The surface covered by the binder lay mainly in the C-terminal half of a VbhA antitoxin domain-containing protein from Mesorhizobium. It comprised helical stretches, the short loop between them and the tail of the chain, and it mixed small and aliphatic side chains with charged ones. The binder was a nanobody of 125 residues. All structures and outcomes described here were predicted by a model, and none was measured by experiment.

Target sequence: MMGKQLQQRYMRVTDEKSSFLRDVCKTLRREYGYPAGSEQAMGIANEILALFESGLTDEESLLDAYRRGKV

Starting nanobody: QVQLQESGGGLVQPGGSLRLSCAASGFTSSRVVVGWFRQAPGKEREFVAASLWDGDYTNYADSVKGRFTISTDNAKNTVYLQMNSLNSGDTAVYYCAAVELGRGSGGRRTPSKYWGQGTQVTVSS

Computed backbone of the complex, before any changes:
């Protein structure tokens, strides 16, 4: 289930998925000062999608998990 | 290398309780989400519960809310799933899962996903 499916789900967060996940990614991108479309913004989207798929489905838990530790 | 190993599965009567354990080792970061998924025969693997490794945030599938509790014990490197009021719909192989956030080589972050081998839970009368 690795590789291609992860990339497809990553693209779905940026293209077709709910405005909820886009808003989380936008909040974090702006918080850390990354330009839209940057590698760092894509990294946020990649990590947020993985967190969402792991079962963190509310904004607070996604933000908290992302902000913890070595950012 | 991260390793996840489940234990505690078995046969239980409807209405009964069971506690699953997942020994988790090898994480290099504190940015870890742990959880449980399950797969019944002929069905897709489905989310059951998730928790921050070092936090109080938890989430549950609607079908298990109020009956199941996920918890962690960092001193023992263990994730638990307490399952109460079990019914036949809970029969499945239960998998421990983890996502570890971190930095990818070359500047792009790539989260790592890990799965255990699964433990069978069977609810039958």

Residues are numbered sequentially along each chain, without an antibody numbering scheme. In the starting complex, CDR1 reached the target's Glu47, Leu51, Ser54, Leu56 and tail. CDR2 lay over target residues from Gly55 to Arg68, and CDR3 followed the helix from Asn46 to Ser54. Each candidate was made by mutating the best binder so far, called the parent, and was compared with it.

## Tyr57Ser

Tyr57Ser shortened a CDR2 side chain that had hydrogen-bonded to the target's Glu60 and rested against Glu60, Ser61 and Asp64. Carrying this mutation, the binder was improved in predicted binding and became the parent. The serine kept contact with Ser61 and formed a hydrogen bond to Asp64, suggesting that a small polar group suited this acidic stretch. Elsewhere, binder Arg31 stopped packing against target Arg68, and binder Phe37 against target Ser54.

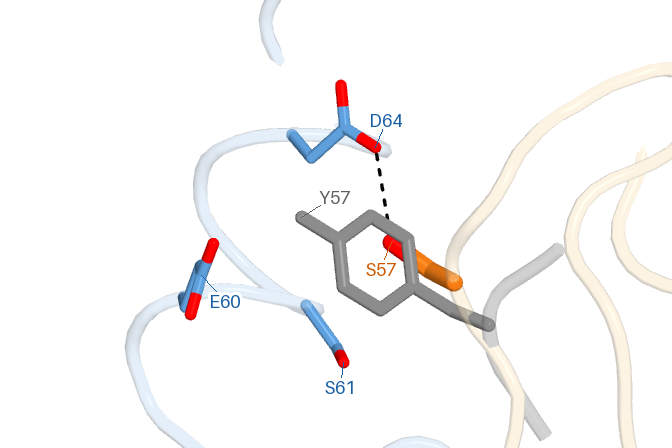
Tyr57Ser beside Glu60, Ser61 and Asp64, with the old side chain in gray, the new one in orange and the target's residues in blue. Here and below, any dashes link polar atoms that lie close in one sampled model; the discussion ignores those that don't recur across predictions.

## Thr58Ile + Leu101His + Lys113Arg

This candidate combined Thr58Ile + Leu101His + Lys113Arg. Thr58 had grazed the target's Leu56 and Ser61, Leu101 had lain against its Glu47 and Leu51, and Lys113 had formed a salt bridge with its Glu53. Put simply, the binder was predicted to hold far less tightly, and the parent was kept. No reliable pose emerged. Loss of the leucine's hydrophobic contact was a plausible cause, but the mutations were not separated.

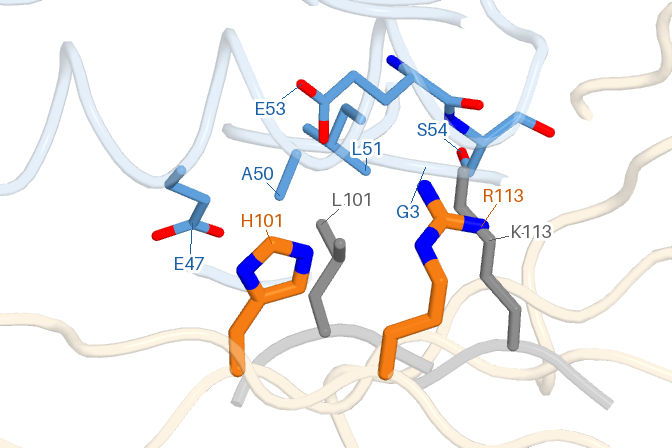
Leu101His and Lys113Arg with target residues including Glu47, Ala50, Leu51 and Glu53.

## Arg109Phe

Arg109Phe altered a CDR3 residue whose backbone hydrogen-bonded to the target's Asn46. When it was tried, modelled binding dropped, and the mutation was set aside. The backbone bond survived, so the contacts did not explain the loss. A positive charge may have been useful near target Glu47, with which this arginine had paired in the starting design.

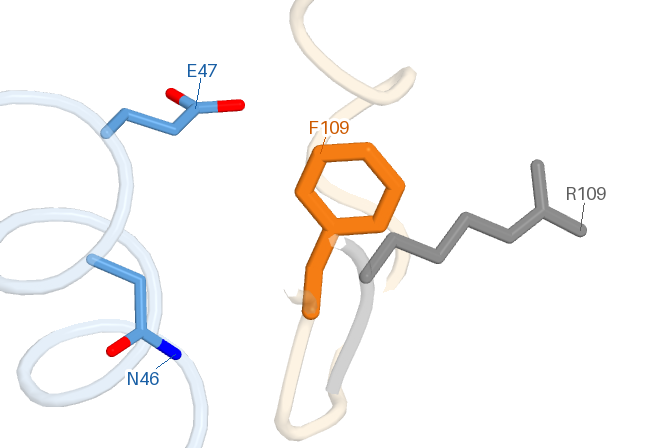
Arg109Phe beside the target's Asn46 and Glu47.

## Arg108Gly

Arg108Gly removed a CDR3 side chain that formed a salt bridge with the target's Glu39. The predicted change in binding was negligible, and the parent stood. Glycine made no steady contact, while binder Arg31 regained its packing against target Arg68. The salt bridge apparently offered little net benefit, as is common for exposed ion pairs.

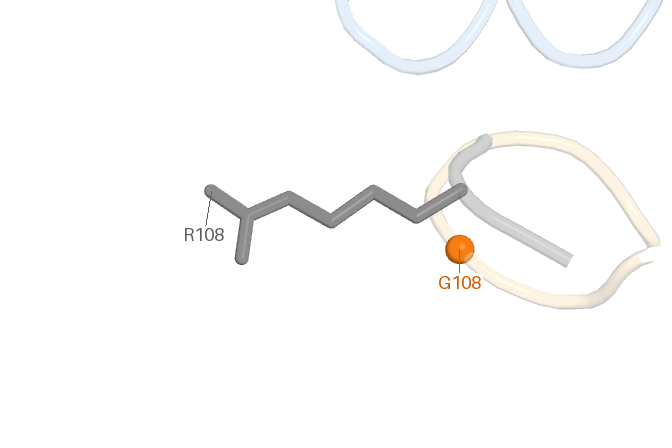
Arg108Gly with the old binder laid onto the new pose and no target residue close enough to be drawn.

## Gly104Trp

Gly104Trp put a large ring on a CDR3 residue whose backbone hydrogen-bonded to the target's Lys70. With tryptophan there, the binder was about equal to the parent in predicted binding and did not replace it. The ring lay against target Tyr32, Tyr66 and Lys70, but the backbone bond was gone. The new packing, along with contacts gained elsewhere, may only have offset that loss.

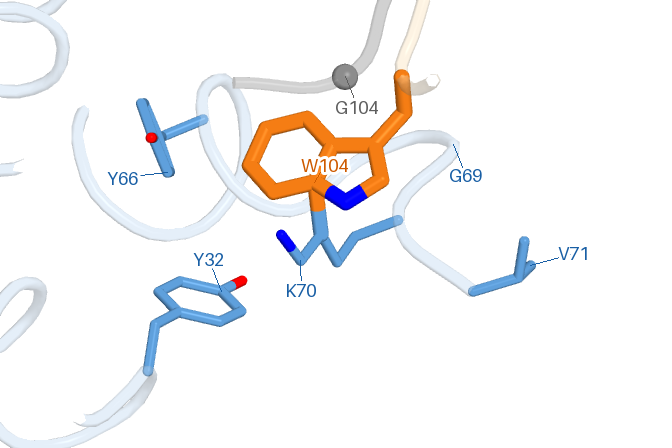
Gly104Trp among the target's Tyr32, Tyr66, Gly69, Lys70 and Val71.

## Arg31Tyr

Arg31Tyr replaced a CDR1 arginine that formed a salt bridge with the target's Glu47, hydrogen-bonded to the backbone of Tyr66 and touched Gly69, while sitting near the like charge of Lys70. In short, the mutation was expected to loosen binding greatly, and it was discarded. The complex could not be modelled with confidence. Tyrosine could not reproduce the salt bridge, which probably mattered more than any relief of repulsion from Lys70.

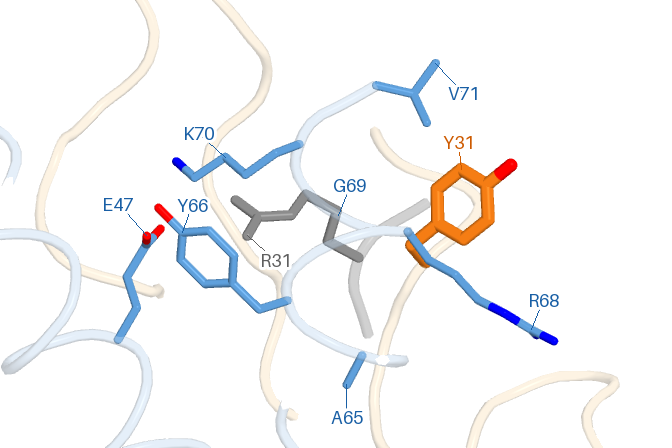
Arg31Tyr with target residues including Glu47, Tyr66, Arg68, Gly69 and Lys70.

## Gly107Trp

Gly107Trp enlarged a CDR3 residue that only brushed the target's Glu39 and Gly43. Binding held about steady in the model, and the parent was retained. The tryptophan rested on Glu39 and some packing appeared elsewhere, but binder Ser57 lost its hydrogen bond to target Asp64. This position seemed to accept bulk without profiting from it.

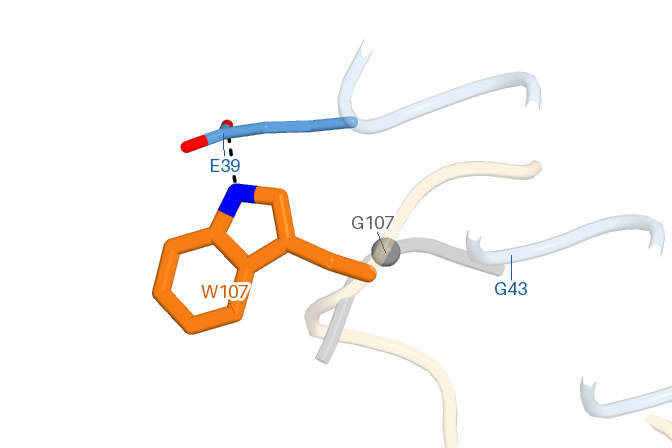
Gly107Trp beside the target's Glu39 and Gly43.

## Leu52Asp

Leu52Asp introduced a charge in CDR2 where leucine had packed against the target's Ala65 and Arg68. The computed effect was a large decrease in binding, so the leucine stayed. There was no trustworthy pose to inspect. A short carboxylate would probably have given up the nonpolar contact while bringing negative charge close to target Asp64.

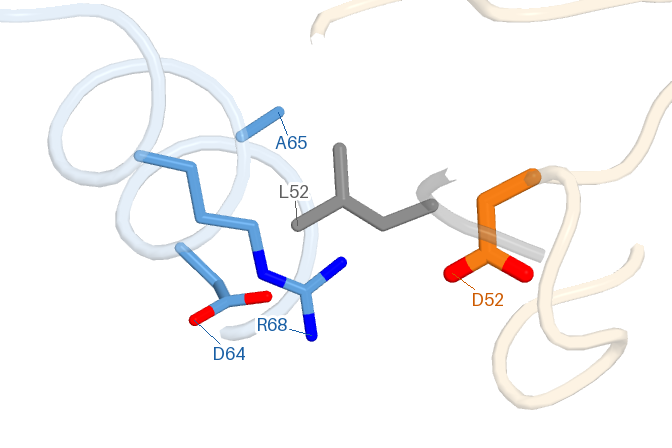
Leu52Asp beside the target's Asp64, Ala65 and Arg68.

## Asp54Trp

Asp54Trp changed a CDR2 residue in marginal contact with the target's Arg68. Bearing it, the binder was impaired in predicted binding and was not taken further. The new residue hydrogen-bonded to Arg68 through the backbone, and packing against that arginine passed from binder Leu52 to binder Arg31. Removing an acid near a positive side chain may have cost more than the new bond returned.

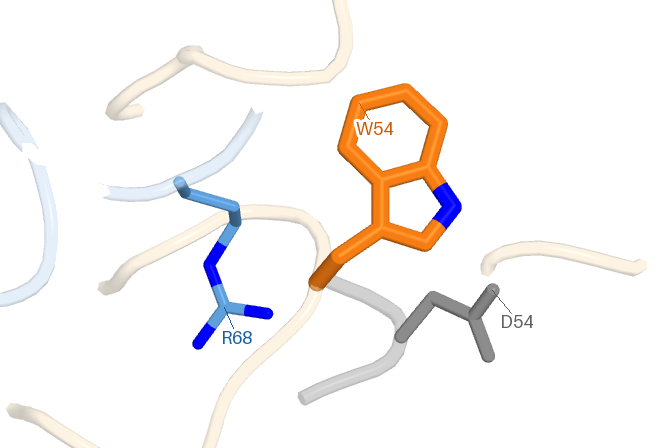
Asp54Trp beside the target's Arg68.

## Gly102Lys

Gly102Lys added a long basic side chain where CDR3 lightly touched the target's Glu47. In plain terms, the binder was predicted to stick less tightly, and glycine was kept. No dependable pose was obtained. Although lysine could in principle pair with Glu47, the loop may have needed the small size or backbone freedom of glycine.

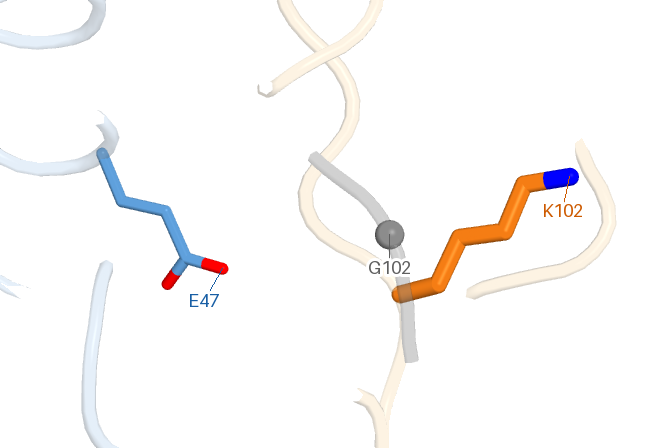
Gly102Lys beside the target's Glu47.

## Ser57Met + Thr58Ile + Val99Ile

Ser57Met + Thr58Ile + Val99Ile altered CDR2 and CDR3 together. Ser57 had touched the target's Ser61 and hydrogen-bonded to its Asp64, Thr58 had skimmed its Leu56 and Ser61, and Val99 had rested on its Ser54. When the set was tried, modelled binding fell steeply, and the parent remained. The binder could not be placed reliably. A lost hydrogen bond or crowding at position 99 might have contributed, but no single mutation could be blamed.

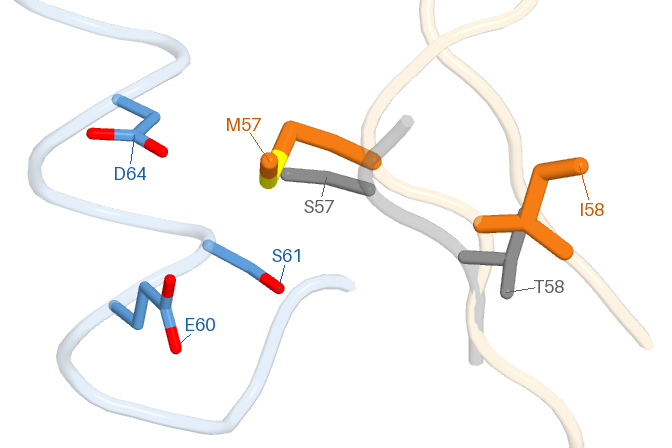
Ser57Met and Thr58Ile with the target's Glu60, Ser61 and Asp64.

## Val99Ala

Val99Ala trimmed the CDR3 valine that sat against the target's Ser54. The predicted change was a large loss of binding, and the mutation was rejected. With the pose uncertain, the cause could only be inferred: removing the valine's methyl groups probably left a gap against the target helix.

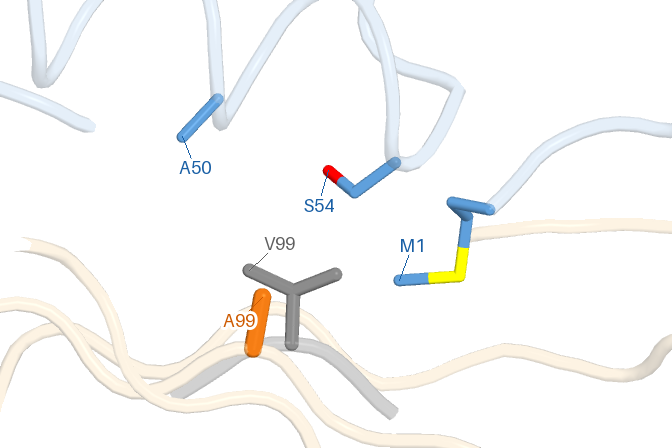
Val99Ala with the target's Met1, Ala50 and Ser54.

## Val99Glu

Val99Glu placed a longer, acidic side chain at the same contact with target Ser54. Carrying glutamate, the binder was far weaker than the parent in predicted binding, so valine was again retained. No convincing pose was found. Burying a charge was likely to be costly, and together with the alanine result this suggested a snug nonpolar site.

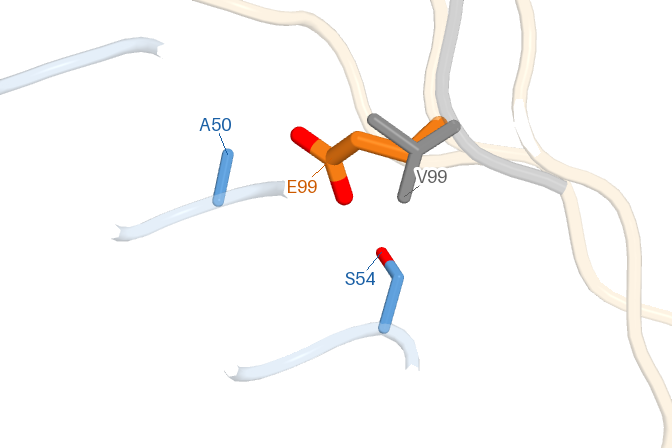
Val99Glu beside the target's Ala50 and Ser54.

## Gly106Gln

Gly106Gln gave a polar side chain to a CDR3 residue that scarcely reached the target's Gly43. Put simply, the binder was expected to stick much as before, and the parent was unchanged. The glutamine only grazed target Lys70, while binder Arg108 gained packing against target Glu39. The new side chain probably remained largely in solvent.

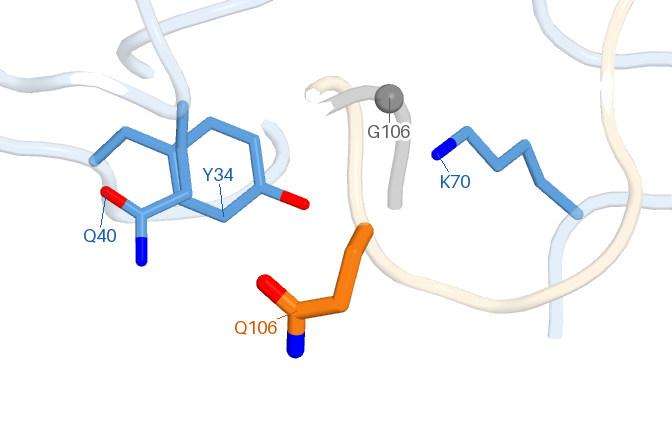
Gly106Gln near the target's Tyr34, Gln40 and Lys70, with the old binder laid onto the new pose.

## Leu52Gln + Asp54Glu + Lys113His

This candidate carried Leu52Gln + Asp54Glu + Lys113His. Leu52 had lain against the target's Ala65 and Arg68, Asp54 had just reached its Arg68, and Lys113 had formed a salt bridge with its Glu53. Binding rose in the model, and the candidate became the parent.

Gln52 kept the Ala65 contact and hydrogen-bonded to target Asp64, while binder Ser57 shifted its hydrogen bond from Asp64 to target Ser61. Glu54 made a backbone hydrogen bond to Arg68, and His113 rested on target Ala50 without the salt bridge. Binder Arg31 and Arg108 also gained packing against target Arg68 and Glu39, respectively. A neutral amide can donate a hydrogen bond to Asp64, which might explain why position 52 accepted glutamine but not aspartate, although the gain could not be assigned to any one mutation.

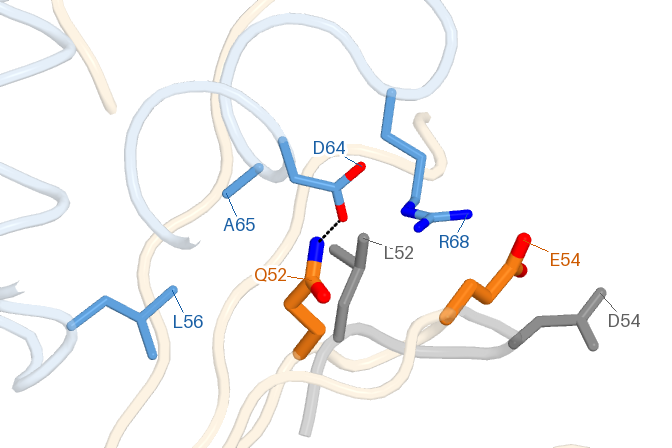
Leu52Gln and Asp54Glu with the target's Leu56, Asp64, Ala65 and Arg68.

## Val33Ile + Gly104Gln + Pro111Glu

Val33Ile + Gly104Gln + Pro111Glu spanned CDR1 and CDR3. Val33 had contacted the target's Ser54 and Leu56, Gly104 had made a backbone hydrogen bond to its Lys70, and Pro111 had lain on its Asn46, Glu47 and Ala50. The computed effect was a severe decrease in binding, and none of the mutations was kept. The pose was unresolved. A glutamate near Glu47 might have been repelled, though crowding at position 33 or an altered loop shape was also possible.

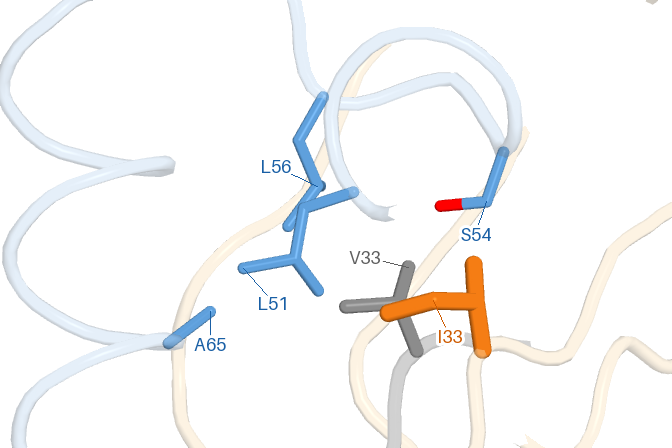
Val33Ile among the target's Leu51, Ser54, Leu56 and Ala65.

## Arg108Gly in a different parent

Arg108Gly was now made in a parent whose arginine packed against the target's Glu39 without a salt bridge. Carrying the mutation, the binder was improved in predicted binding and became the parent. Glycine again made no steady contact, so the contacts did not explain the gain. With no salt bridge left to lose, a more flexible loop may have given a net benefit that was absent earlier.

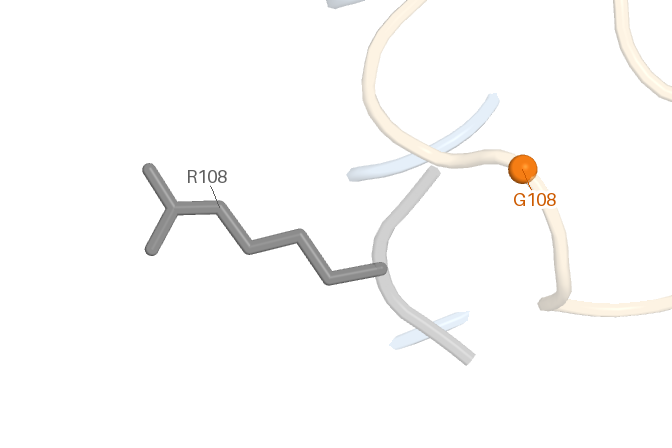
Arg108Gly with the old binder superimposed on the new pose and no target residue near enough to be shown.

## Gly104Asp

Gly104Asp introduced an acid where the CDR3 backbone hydrogen-bonded to the target's Lys70. In short, the binder was predicted to hold less tightly, and the parent was kept. The aspartate found no stable partner. Binder Ser105 and Gly106 gained contact with target Tyr66, but binder Arg31 lost its packing against target Gly69 and Lys70, and binder Gly102 its backbone bond to target Glu47. Since tryptophan had been tolerated in an earlier parent, the likely problem was a loop rearrangement without enough compensating packing, rather than size.

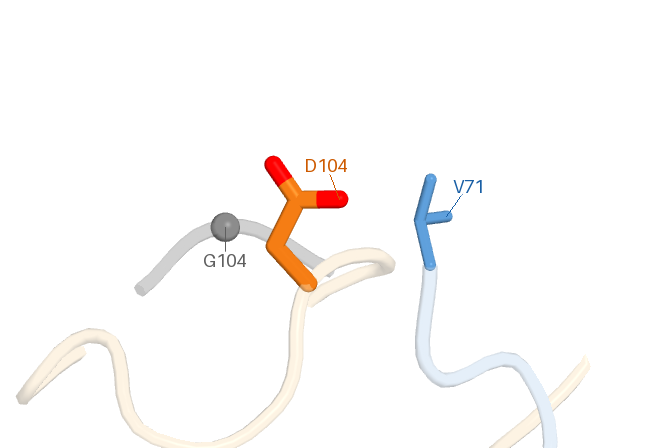
Gly104Asp beside the target's Val71.

## The resulting design and the target's preferences

The best design carried Leu52Gln + Asp54Glu + Tyr57Ser + Arg108Gly + Lys113His. Its interface was modelled with confidence, and it was predicted to bind far better than the starting nanobody.

Final sequence: QVQLQESGGGLVQPGGSLRLSCAASGFTSSRVVVGWFRQAPGKEREFVAASQWEGDSTNYADSVKGRFTISTDNAKNTVYLQMNSLNSGDTAVYYCAAVELGRGSGGGRTPSHYWGQGTQVTVSS

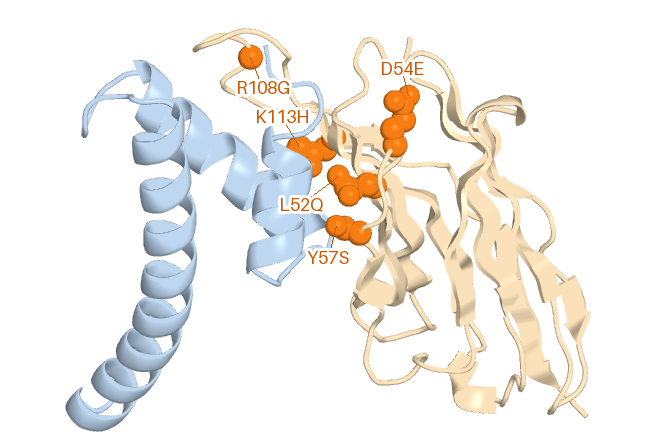
The whole final complex, with the target in pale blue, the binder in pale orange and the side chains that differ from the start as orange spheres.

The predictions favored a compact nonpolar centre over the target's Ala50, Leu51, Ser54 and Leu56. Binder Val99 was its clearest requirement, accepting neither alanine nor glutamate. Val33, Leu101 and Pro111 completed that surface, although they were changed only in combinations. Beside them, binder Phe47 and Ala50 covered target Gly55, and binder Asn59 hydrogen-bonded to the same loop, but none of these was varied.

Around the centre, the predictions favored arginine at binder position 31, linking target Glu47 to the tail, and arginine over phenylalanine at 109. In CDR2 they preferred a small polar residue at 57, a neutral leucine or glutamine at 52, and an acid over tryptophan at 54, next to target Arg68. In CDR3, glycines at 102 and 104 supplied backbone hydrogen bonds, while glycine at 108 helped only in the later parent.

The changes to avoid, according to the model, were loss of Arg31, negative charge at binder positions 52, 99 or 104, a smaller side chain at 99 and lysine at 102. Tryptophan at 104 or 107 and glutamine at 106 were tolerated but brought no predicted gain, so added bulk alone did not improve a design against this surface.